# Nanobody substitutions against large ribosomal subunit protein bL21

Target, bL21: MSYAIVQISGKQYKVSEGDKITVARLEAEEGETVKITDVLLASNGTDVKIGEPLVAGAEVSIRITEHNRAPKIRVAKFKSKSKYRKVNGHKQLQTLVEVIKIKA

Starting nanobody, numbered sequentially rather than by an antibody scheme: QVQLVESGGGLVQAGGSLRLSCAASGYTGSIIRTGWYRQAPGKERELVAGIFPYFDFPYYADSVKGRFTISRDNAKNTVYLQMNSLKPEDTAVYYCAAKLGGSPKKLYWGQGTQVTVSS

Predicted complex (target, then binder):
Amino acid sequence: MSYAIVQISGKQYKVSEGDKITVARLEAEEGETVKITDVLLASNGTDVKIGEPLVAGAEVSIRITEHNRAPKIRVAKFKSKSKYRKVNGHKQLQTLVEVIKIKA
Amino acid sequence: QVQLVESGGGLVQAGGSLRLSCAASGYTGSIIRTGWYRQAPGKERELVAGIFPYFDFPYYADSVKGRFTISRDNAKNTVYLQMNSLKPEDTAVYYCAAKLGGSPKKLYWGQGTQVTVSS
């Protein structure tokens, strides 16, 4: 079973082929495949390669499946008669990807 | 400025034990990985062990598996290498190295600590 530890946008992920993971927002288009070369460790299930600091020649291919873009509300703050009014705008500034291939 | 300070080296008889420490200071971000390397006279520097703190994921060179154990102290930003069943071929200068989150593609190195295993 192949796995890797990669760094994407300053964050670390331990991934296996077929994983669906959420990462920090990426600029690539949905449906696009991106090659991650910041591979800190890679394994094919029996052999482990350890980067110094990166594993030379290793890459992890991920497919962009979805971006979530938070709507921006740039209204000047106003007060209503209800102090319990709130804006529920928690949006993922994130990208869902599928791990296609780990080349160790 | 980032500093890695090794300690715990010394002279020990074969079969003995030593515990090395690597303390990191001068850096406020994440440490991605801390590793131990060693270099014997006339040889290239080689990996001994390391750990990814975020995952609590240790790894070892084949030559030390089962004899050496890497661990860390969350509160002290310190990584330890427990070296048991030492052999003369473990004689080397041991270096701590770290990959930092703000660093592009570079390891930061300590000064080294001598470990000598007498037969």

All structures and binding effects here were computed, not measured, and may be mistaken.

## Round 1: Ile32Asn + Phe52Ser + Phe57Met + Gly101Ser

In the starting nanobody, Ile32 (CDR1) lay against the target's Gln12, and Gly101 (CDR3) grazed its Gln7. In CDR2, Phe52 covered the target's Ile5, Leu40 and Leu41, and Phe57 its Tyr3, Ile5 and Lys14.

With these substitutions in place, predicted binding fell sharply, and the starting design remained the current lead. The variant had no reliable placement on the target. Losing both rings probably left hydrophobic target surface uncovered.

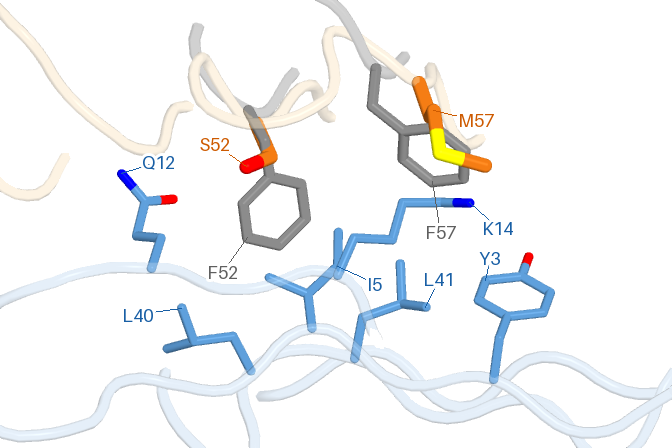
Phe57Met and Phe52Ser overlaid on the earlier pose near Tyr3, Ile5, Leu40 and Leu41, with old side chains gray, new ones orange and target residues blue. Each close-up shows one of several predicted models, with close polar atoms joined by dashes; the text counts only contacts that most of the models share.

## Round 2: Ile32Asn + Arg33Asn + Phe52Ile + Lys106Leu

Besides Ile32 and Phe52, this round replaced Arg33, which hydrogen-bonded to the backbone of the target's Gly51, and Lys106, which only brushed its Pro53.

The predicted outcome for engagement of the target was a large loss, and the variant was dropped. Its binding position was uncertain. Isoleucine is hydrophobic but may not replace a broad, flat ring, although Ile32Asn was also common to both rounds.

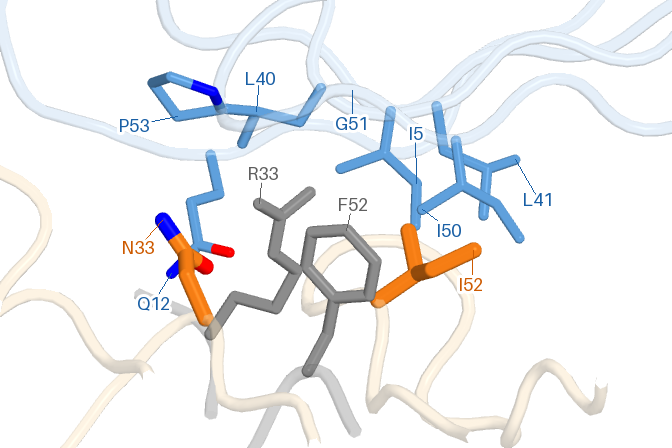
Phe52Ile and Arg33Asn overlaid on the earlier pose near target Ile5, Leu40, Leu41 and Gly51.

## Round 3: Phe55Tyr + Tyr59Pro

Both positions lie in CDR2. Phe55 rested on the target's Ile5, Gln12, Tyr13 and Lys14, and Tyr59 on its Leu41 and Ile50.

The pair probably left the binder holding the target far less tightly, and neither was kept. No dependable complex emerged. Proline removes both a ring and a backbone NH, which could disturb the binder's strand, but the added hydroxyl at 55 may also have mattered.

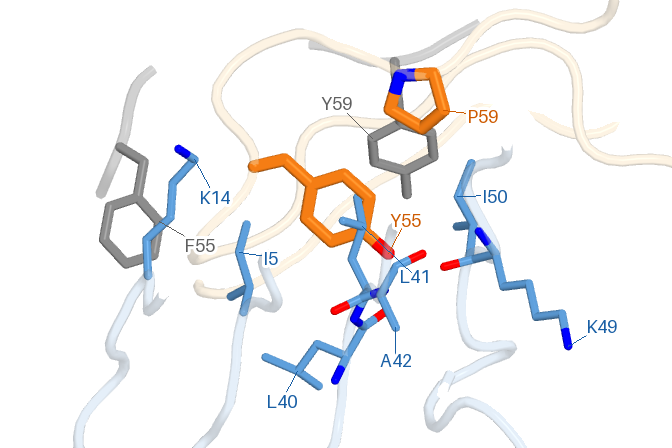
Phe55Tyr and Tyr59Pro overlaid on the earlier pose near target Ile5, Lys14, Leu41 and Ile50.

## Round 4: Arg33Asn

This round changed only Arg33, the CDR1 residue bonded to the target's Gly51 backbone.

The Arg33Asn variant was predicted to bind better and became the current lead. Asn33 itself scarcely reached the target's Ile50, but other binder residues shifted. Lys99 took over the Gly51 bond, framework Arg45 formed a salt bridge with the target's Glu52, and Phe52 extended onto Ile50, while Tyr54 eased off Gln12. The shorter side chain seemed to help indirectly, perhaps by making room for Lys99.

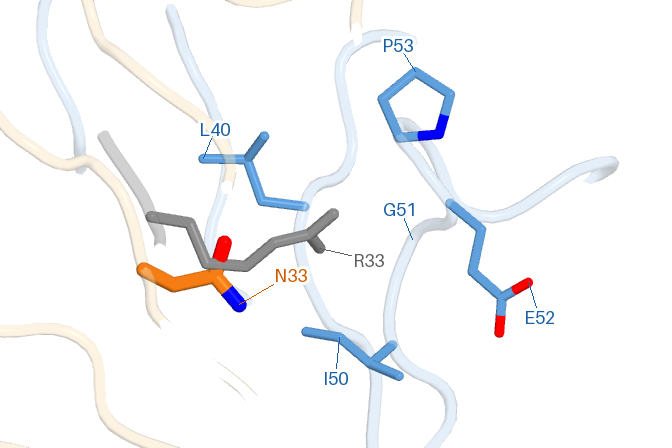
Arg33Asn beside target Leu40, Ile50, Gly51, Glu52 and Pro53.

## Round 5: Phe57Tyr

The binder's Phe57 sat against the target's Tyr3, Ile5 and Lys14.

Modelled engagement by the Phe57Tyr variant waned, so phenylalanine stayed. Tyr57 hydrogen-bonded to Tyr3, kept Lys14 and reached Leu41, but left Ile5. Elsewhere in the binder, Pro104 settled on Gln7, while Phe52 lost Ile50 and Tyr59 lost Leu41. The hydroxyl apparently shifted the aromatic cluster, costing more in packing than its hydrogen bond returned.

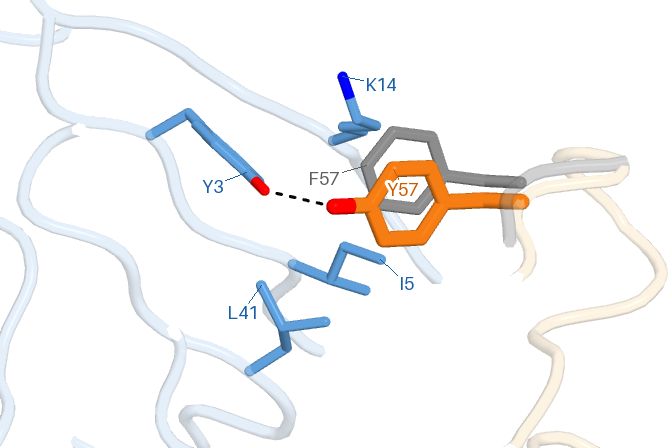
Phe57Tyr among target Tyr3, Ile5, Lys14 and Leu41.

## Round 6: Tyr59Phe + Pro104Asn

Tyr59 covered the target's Leu41 and Ile50, while Pro104 in CDR3 lightly touched its Gln7 and Pro53.

The variant was compared with the current lead. Its predicted binding was judged far worse, and it was discarded. Phe59 kept its partners and added Val48, Asn104 hydrogen-bonded to Gln7, and the binder's Lys105 lost a salt bridge to the target's Asp38. These contacts hardly explain so large a drop, and either substitution could have been responsible.

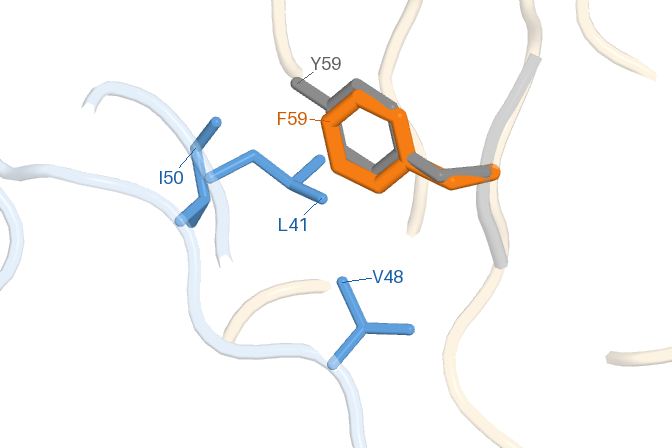
Tyr59Phe against target Leu41, Val48 and Ile50.

## Round 7: Phe57Met + Leu107Val

Phe57 contacted the target's Tyr3, Ile5 and Lys14, and Leu107 in CDR3 leaned on its Glu52.

With both in place, computed binding fell, leaving the lead unchanged. Met57 retained the same partners, Val107 touched Pro53 instead of Glu52, and the binder's Pro104 moved onto Gln7. Flexible methionine may fill the site less snugly than a ring, though the shortening at 107 could equally account for the loss.

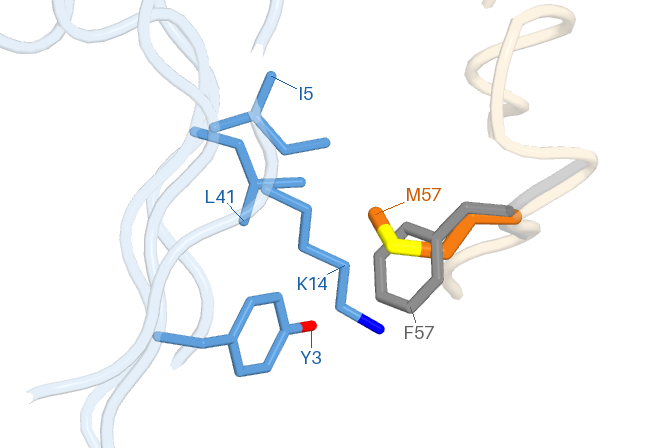
Phe57Met among target Tyr3, Ile5, Lys14 and Leu41.

## Round 8: Phe52Ile + Phe55Ile + Phe57Val + Tyr59Phe

These CDR2 rings together spanned the target from Tyr3, Ile5 and Gln12 through Lys14 to Leu40, Leu41 and Ile50.

The modelled outcome for engagement was a heavy loss, and nothing was carried forward. The binder could not be positioned with confidence. All the replacements were hydrophobic, suggesting that this surface also needs the right size and shape.

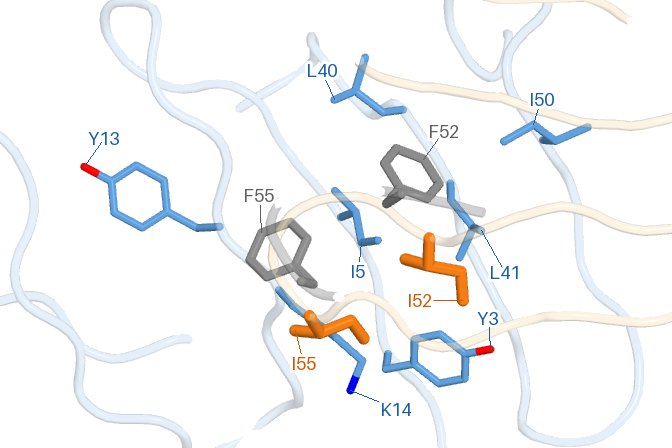
Phe52Ile and Phe55Ile overlaid on the earlier pose near target Ile5, Tyr13, Lys14, Leu40 and Leu41.

## Round 9: Phe52Arg + Lys99His + Pro104Met + Leu107Arg

Phe52 covered the target's Ile5, Leu40, Leu41 and Ile50. In CDR3, Lys99 lay along its Leu40 and Pro53 and bonded to the Gly51 backbone, Pro104 skimmed Gln7 and Pro53, and Leu107 met Glu52.

These substitutions probably left the binder attached much less tightly, and they were set aside. No trustworthy pose was found. Placing a charge among the hydrophobic residues facing position 52 was a plausible cause, though not an isolated one.

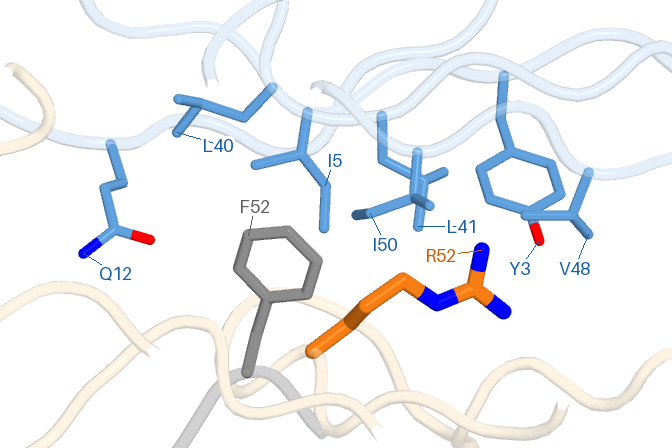
Phe52Arg overlaid on the earlier pose near target Ile5, Leu40, Leu41 and Ile50.

## Round 10: Tyr54Ser + Phe55Tyr + Phe57Ser + Leu107Phe

Tyr54 had only marginal contact with the target's Gln12. Phe55 and Phe57 shared its Ile5 and Lys14, and Leu107 touched its Glu52.

The variant was expected to bind far worse, so the Arg33Asn design remained the current lead. The complex was poorly defined. Serine at 57 would bare surface that the ring had buried, and Phe55Tyr, present in round 3 too, may have contributed.

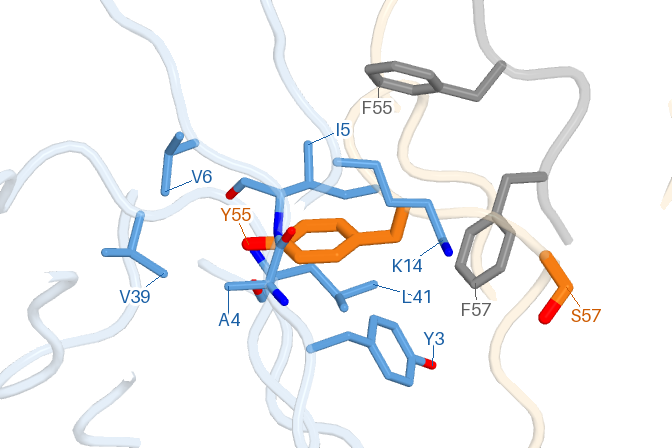
Phe55Tyr and Phe57Ser overlaid on the earlier pose near target Tyr3, Ile5 and Lys14.

## Round 11: Asn33Arg + Lys99Thr

This round restored the original arginine in place of Asn33, which just reached the target's Ile50. It also shortened Lys99, which lay on the target's Leu40 and Pro53 and bonded to its Gly51 backbone.

Predicted engagement intensified, and the variant became the current lead. Arg33 now hydrogen-bonded to the backbones of Leu40, Gly51 and Pro53 and lay against Leu40 and Pro53, while Thr99 only grazed Pro53. The binder's Pro104 gained Gln7, although Phe52 lost Ile50 and Lys105 lost its Asp38 salt bridge.

This design differed from the start only by Lys99Thr. Read with round 4, it suggested that the long, positive side chains at 33 and 99 had competed for one site. Shortening either helped, but arginine, which can donate hydrogen bonds to several backbone carbonyls, appeared the better occupant.

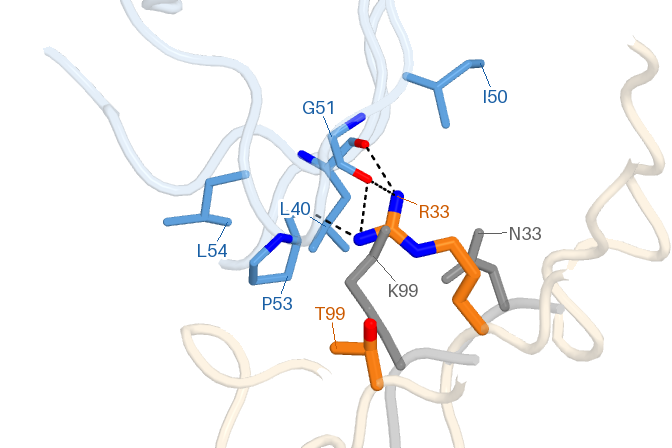
Asn33Arg and Lys99Thr beside target Leu40, Gly51 and Pro53.

## Round 12: Arg33Ile + Phe52Asn

Arg33 held the target's backbone at Leu40, Gly51 and Pro53, and Phe52 covered its Ile5, Leu40 and Leu41.

Set against the current lead, the variant's predicted binding was judged much worse, and it went no further. Its docking was unresolved. Isoleucine's side chain cannot hydrogen-bond and asparagine is small and polar, so both anchors were probably lost together.

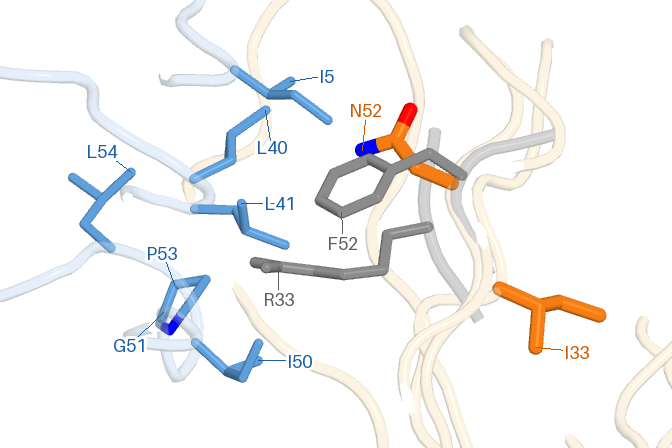
Arg33Ile and Phe52Asn overlaid on the earlier pose near target Ile5, Leu40, Leu41, Gly51 and Pro53.

## Round 13: Phe55Val + Gly101Ser + Ser103Asn + Pro104Ile

Phe55 rested on the target's Ile5, Gln12, Tyr13 and Lys14. In CDR3, the Gly101 backbone hydrogen-bonded to the target's Gln7, Pro104 leaned on that same residue, and Ser103 made no lasting contact.

With these in place, predicted binding rose, and all were carried into the new lead. Val55 kept its predecessor's partners except Lys14, Ser101 preserved the backbone bond, and Asn103 stayed clear of the target. Ile104 spread across Gln7, Asp38 and Leu54. The binder's Phe57 also gained Leu41, while Lys105 left Leu54. The wider packing at 104 may have helped, but no substitution could be credited alone.

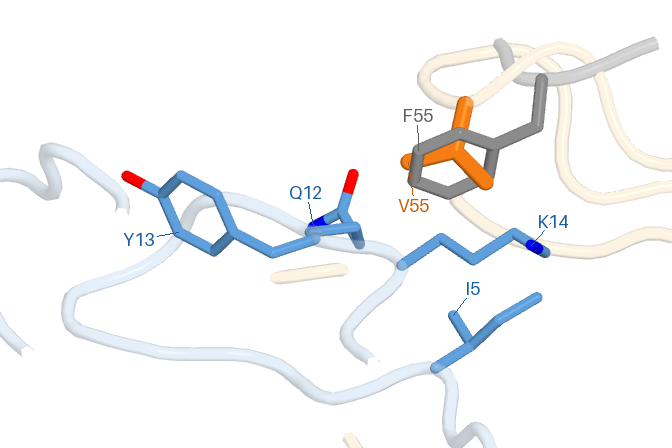
Phe55Val beside target Ile5, Gln12, Tyr13 and Lys14.

## Round 14: Ser101Ala

The binder's Ser101 hydrogen-bonded to the target's Gln7 through its own backbone.

The computed outcome for engagement was essentially no change, and serine was retained. Ala101 made the same bond, suggesting that the hydroxyl contributed little.

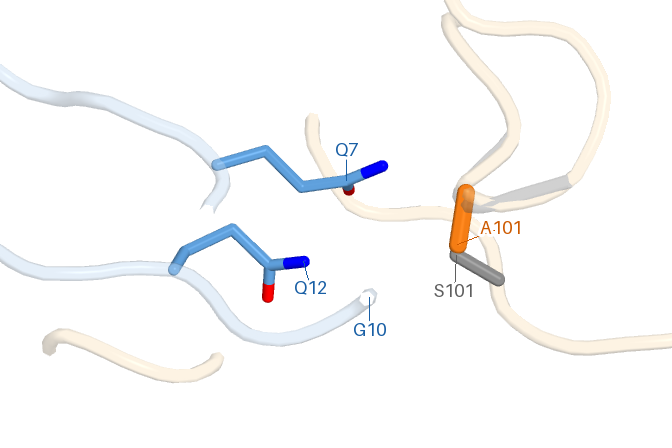
Ser101Ala near target Gln7, Gly10 and Gln12.

## Round 15: Arg33Tyr + Phe52Leu + Tyr59Trp + Ser101Asn

Arg33 bonded to the target's backbone at Leu40, Gly51 and Pro53, and Ser101 to its Gln7. Phe52 and Tyr59 together covered its Ile5, Leu40, Leu41 and Ile50.

The combination probably left the binder gripping far less tightly, and the lead stood. No convincing binding position emerged. Tyrosine could hardly reproduce arginine's bonding, and a smaller residue at 52 with a bulkier one at 59 may have spoiled the fit.

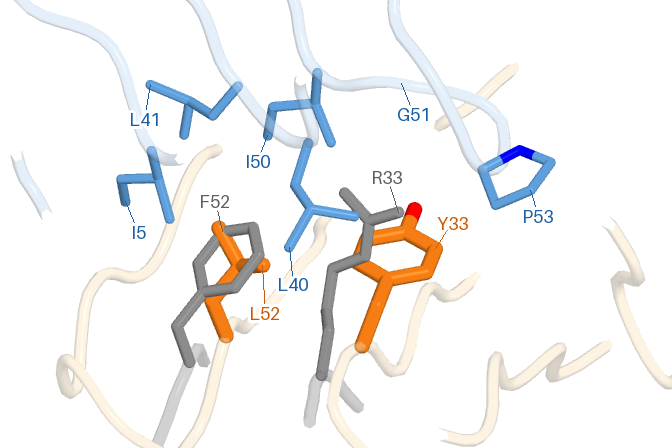
Arg33Tyr and Phe52Leu near target Ile5, Leu40, Leu41, Gly51 and Pro53.

## Round 16: Phe52Gly + Tyr59His

Both binder rings touched the target's Leu41, with Phe52 also on Ile5 and Leu40, and Tyr59 on Ile50.

The variant bound far worse by prediction and was not adopted. Its placement was unreliable. Glycine would leave a cavity and histidine offers a smaller, more polar ring, so the hydrophobic patch probably lost much of its cover.

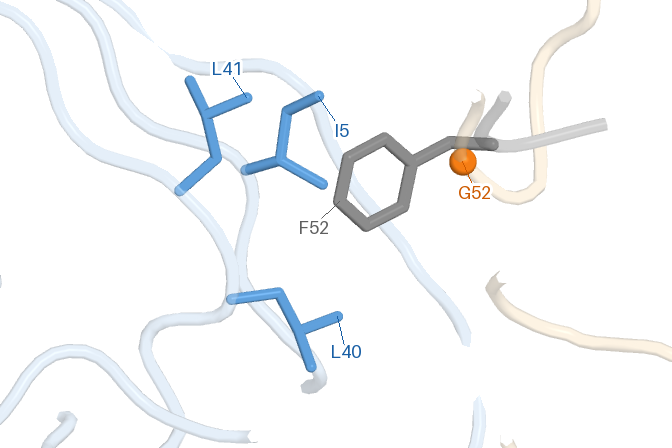
Phe52Gly overlaid on the earlier pose near target Ile5, Leu40 and Leu41.

## The final design and what bL21 favors

The best design came from round 13 and carried Phe55Val + Lys99Thr + Gly101Ser + Ser103Asn + Pro104Ile. It was predicted to bind far better than the start, with a confidently modelled interface.

Final nanobody: QVQLVESGGGLVQAGGSLRLSCAASGYTGSIIRTGWYRQAPGKERELVAGIFPYVDFPYYADSVKGRFTISRDNAKNTVYLQMNSLKPEDTAVYYCAATLSGNIKKLYWGQGTQVTVSS

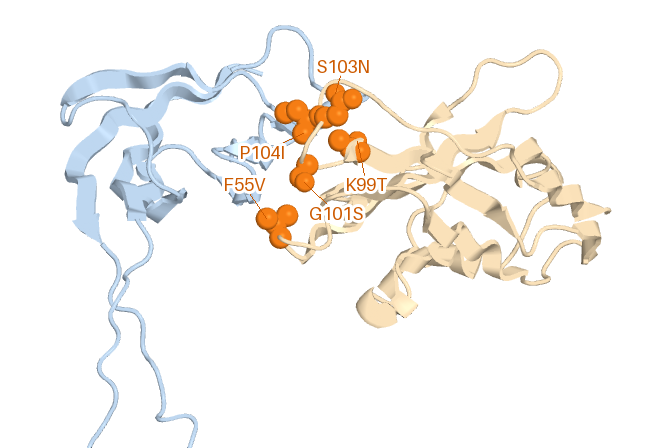
The final complex, with the target pale blue, the binder pale orange and side chains that differ from the start as orange spheres.

The predictions favored aromatic cover for the target's hydrophobic strand residues: Phe52 on Ile5, Leu40 and Leu41, Phe57 on Tyr3, Ile5, Lys14 and Leu41, and Tyr59 on Leu41 and Ile50. Every variant altering these binder positions fared worse, although only Phe57Tyr was tested alone. Position 55 could accommodate valine.

They also favored Arg33 bonding to the target's backbone at Leu40, Gly51 and Pro53, with a short residue such as threonine at 99. Position 101 reached the target's Gln7 through its backbone, with serine and alanine serving about equally. Hydrophobic Ile104 fitted against the target's Gln7, Asp38 and Leu54. Around these, the binder's Ile32 met Gln12 and Leu40, Leu47 met Ile50, and Tyr37 and Leu107 met Glu52.

The predictions argued against replacing Phe52 with small, aliphatic or charged residues, crowding Arg33 with lysine at 99, and trading hydrophobic packing at 57 for a hydrogen bond.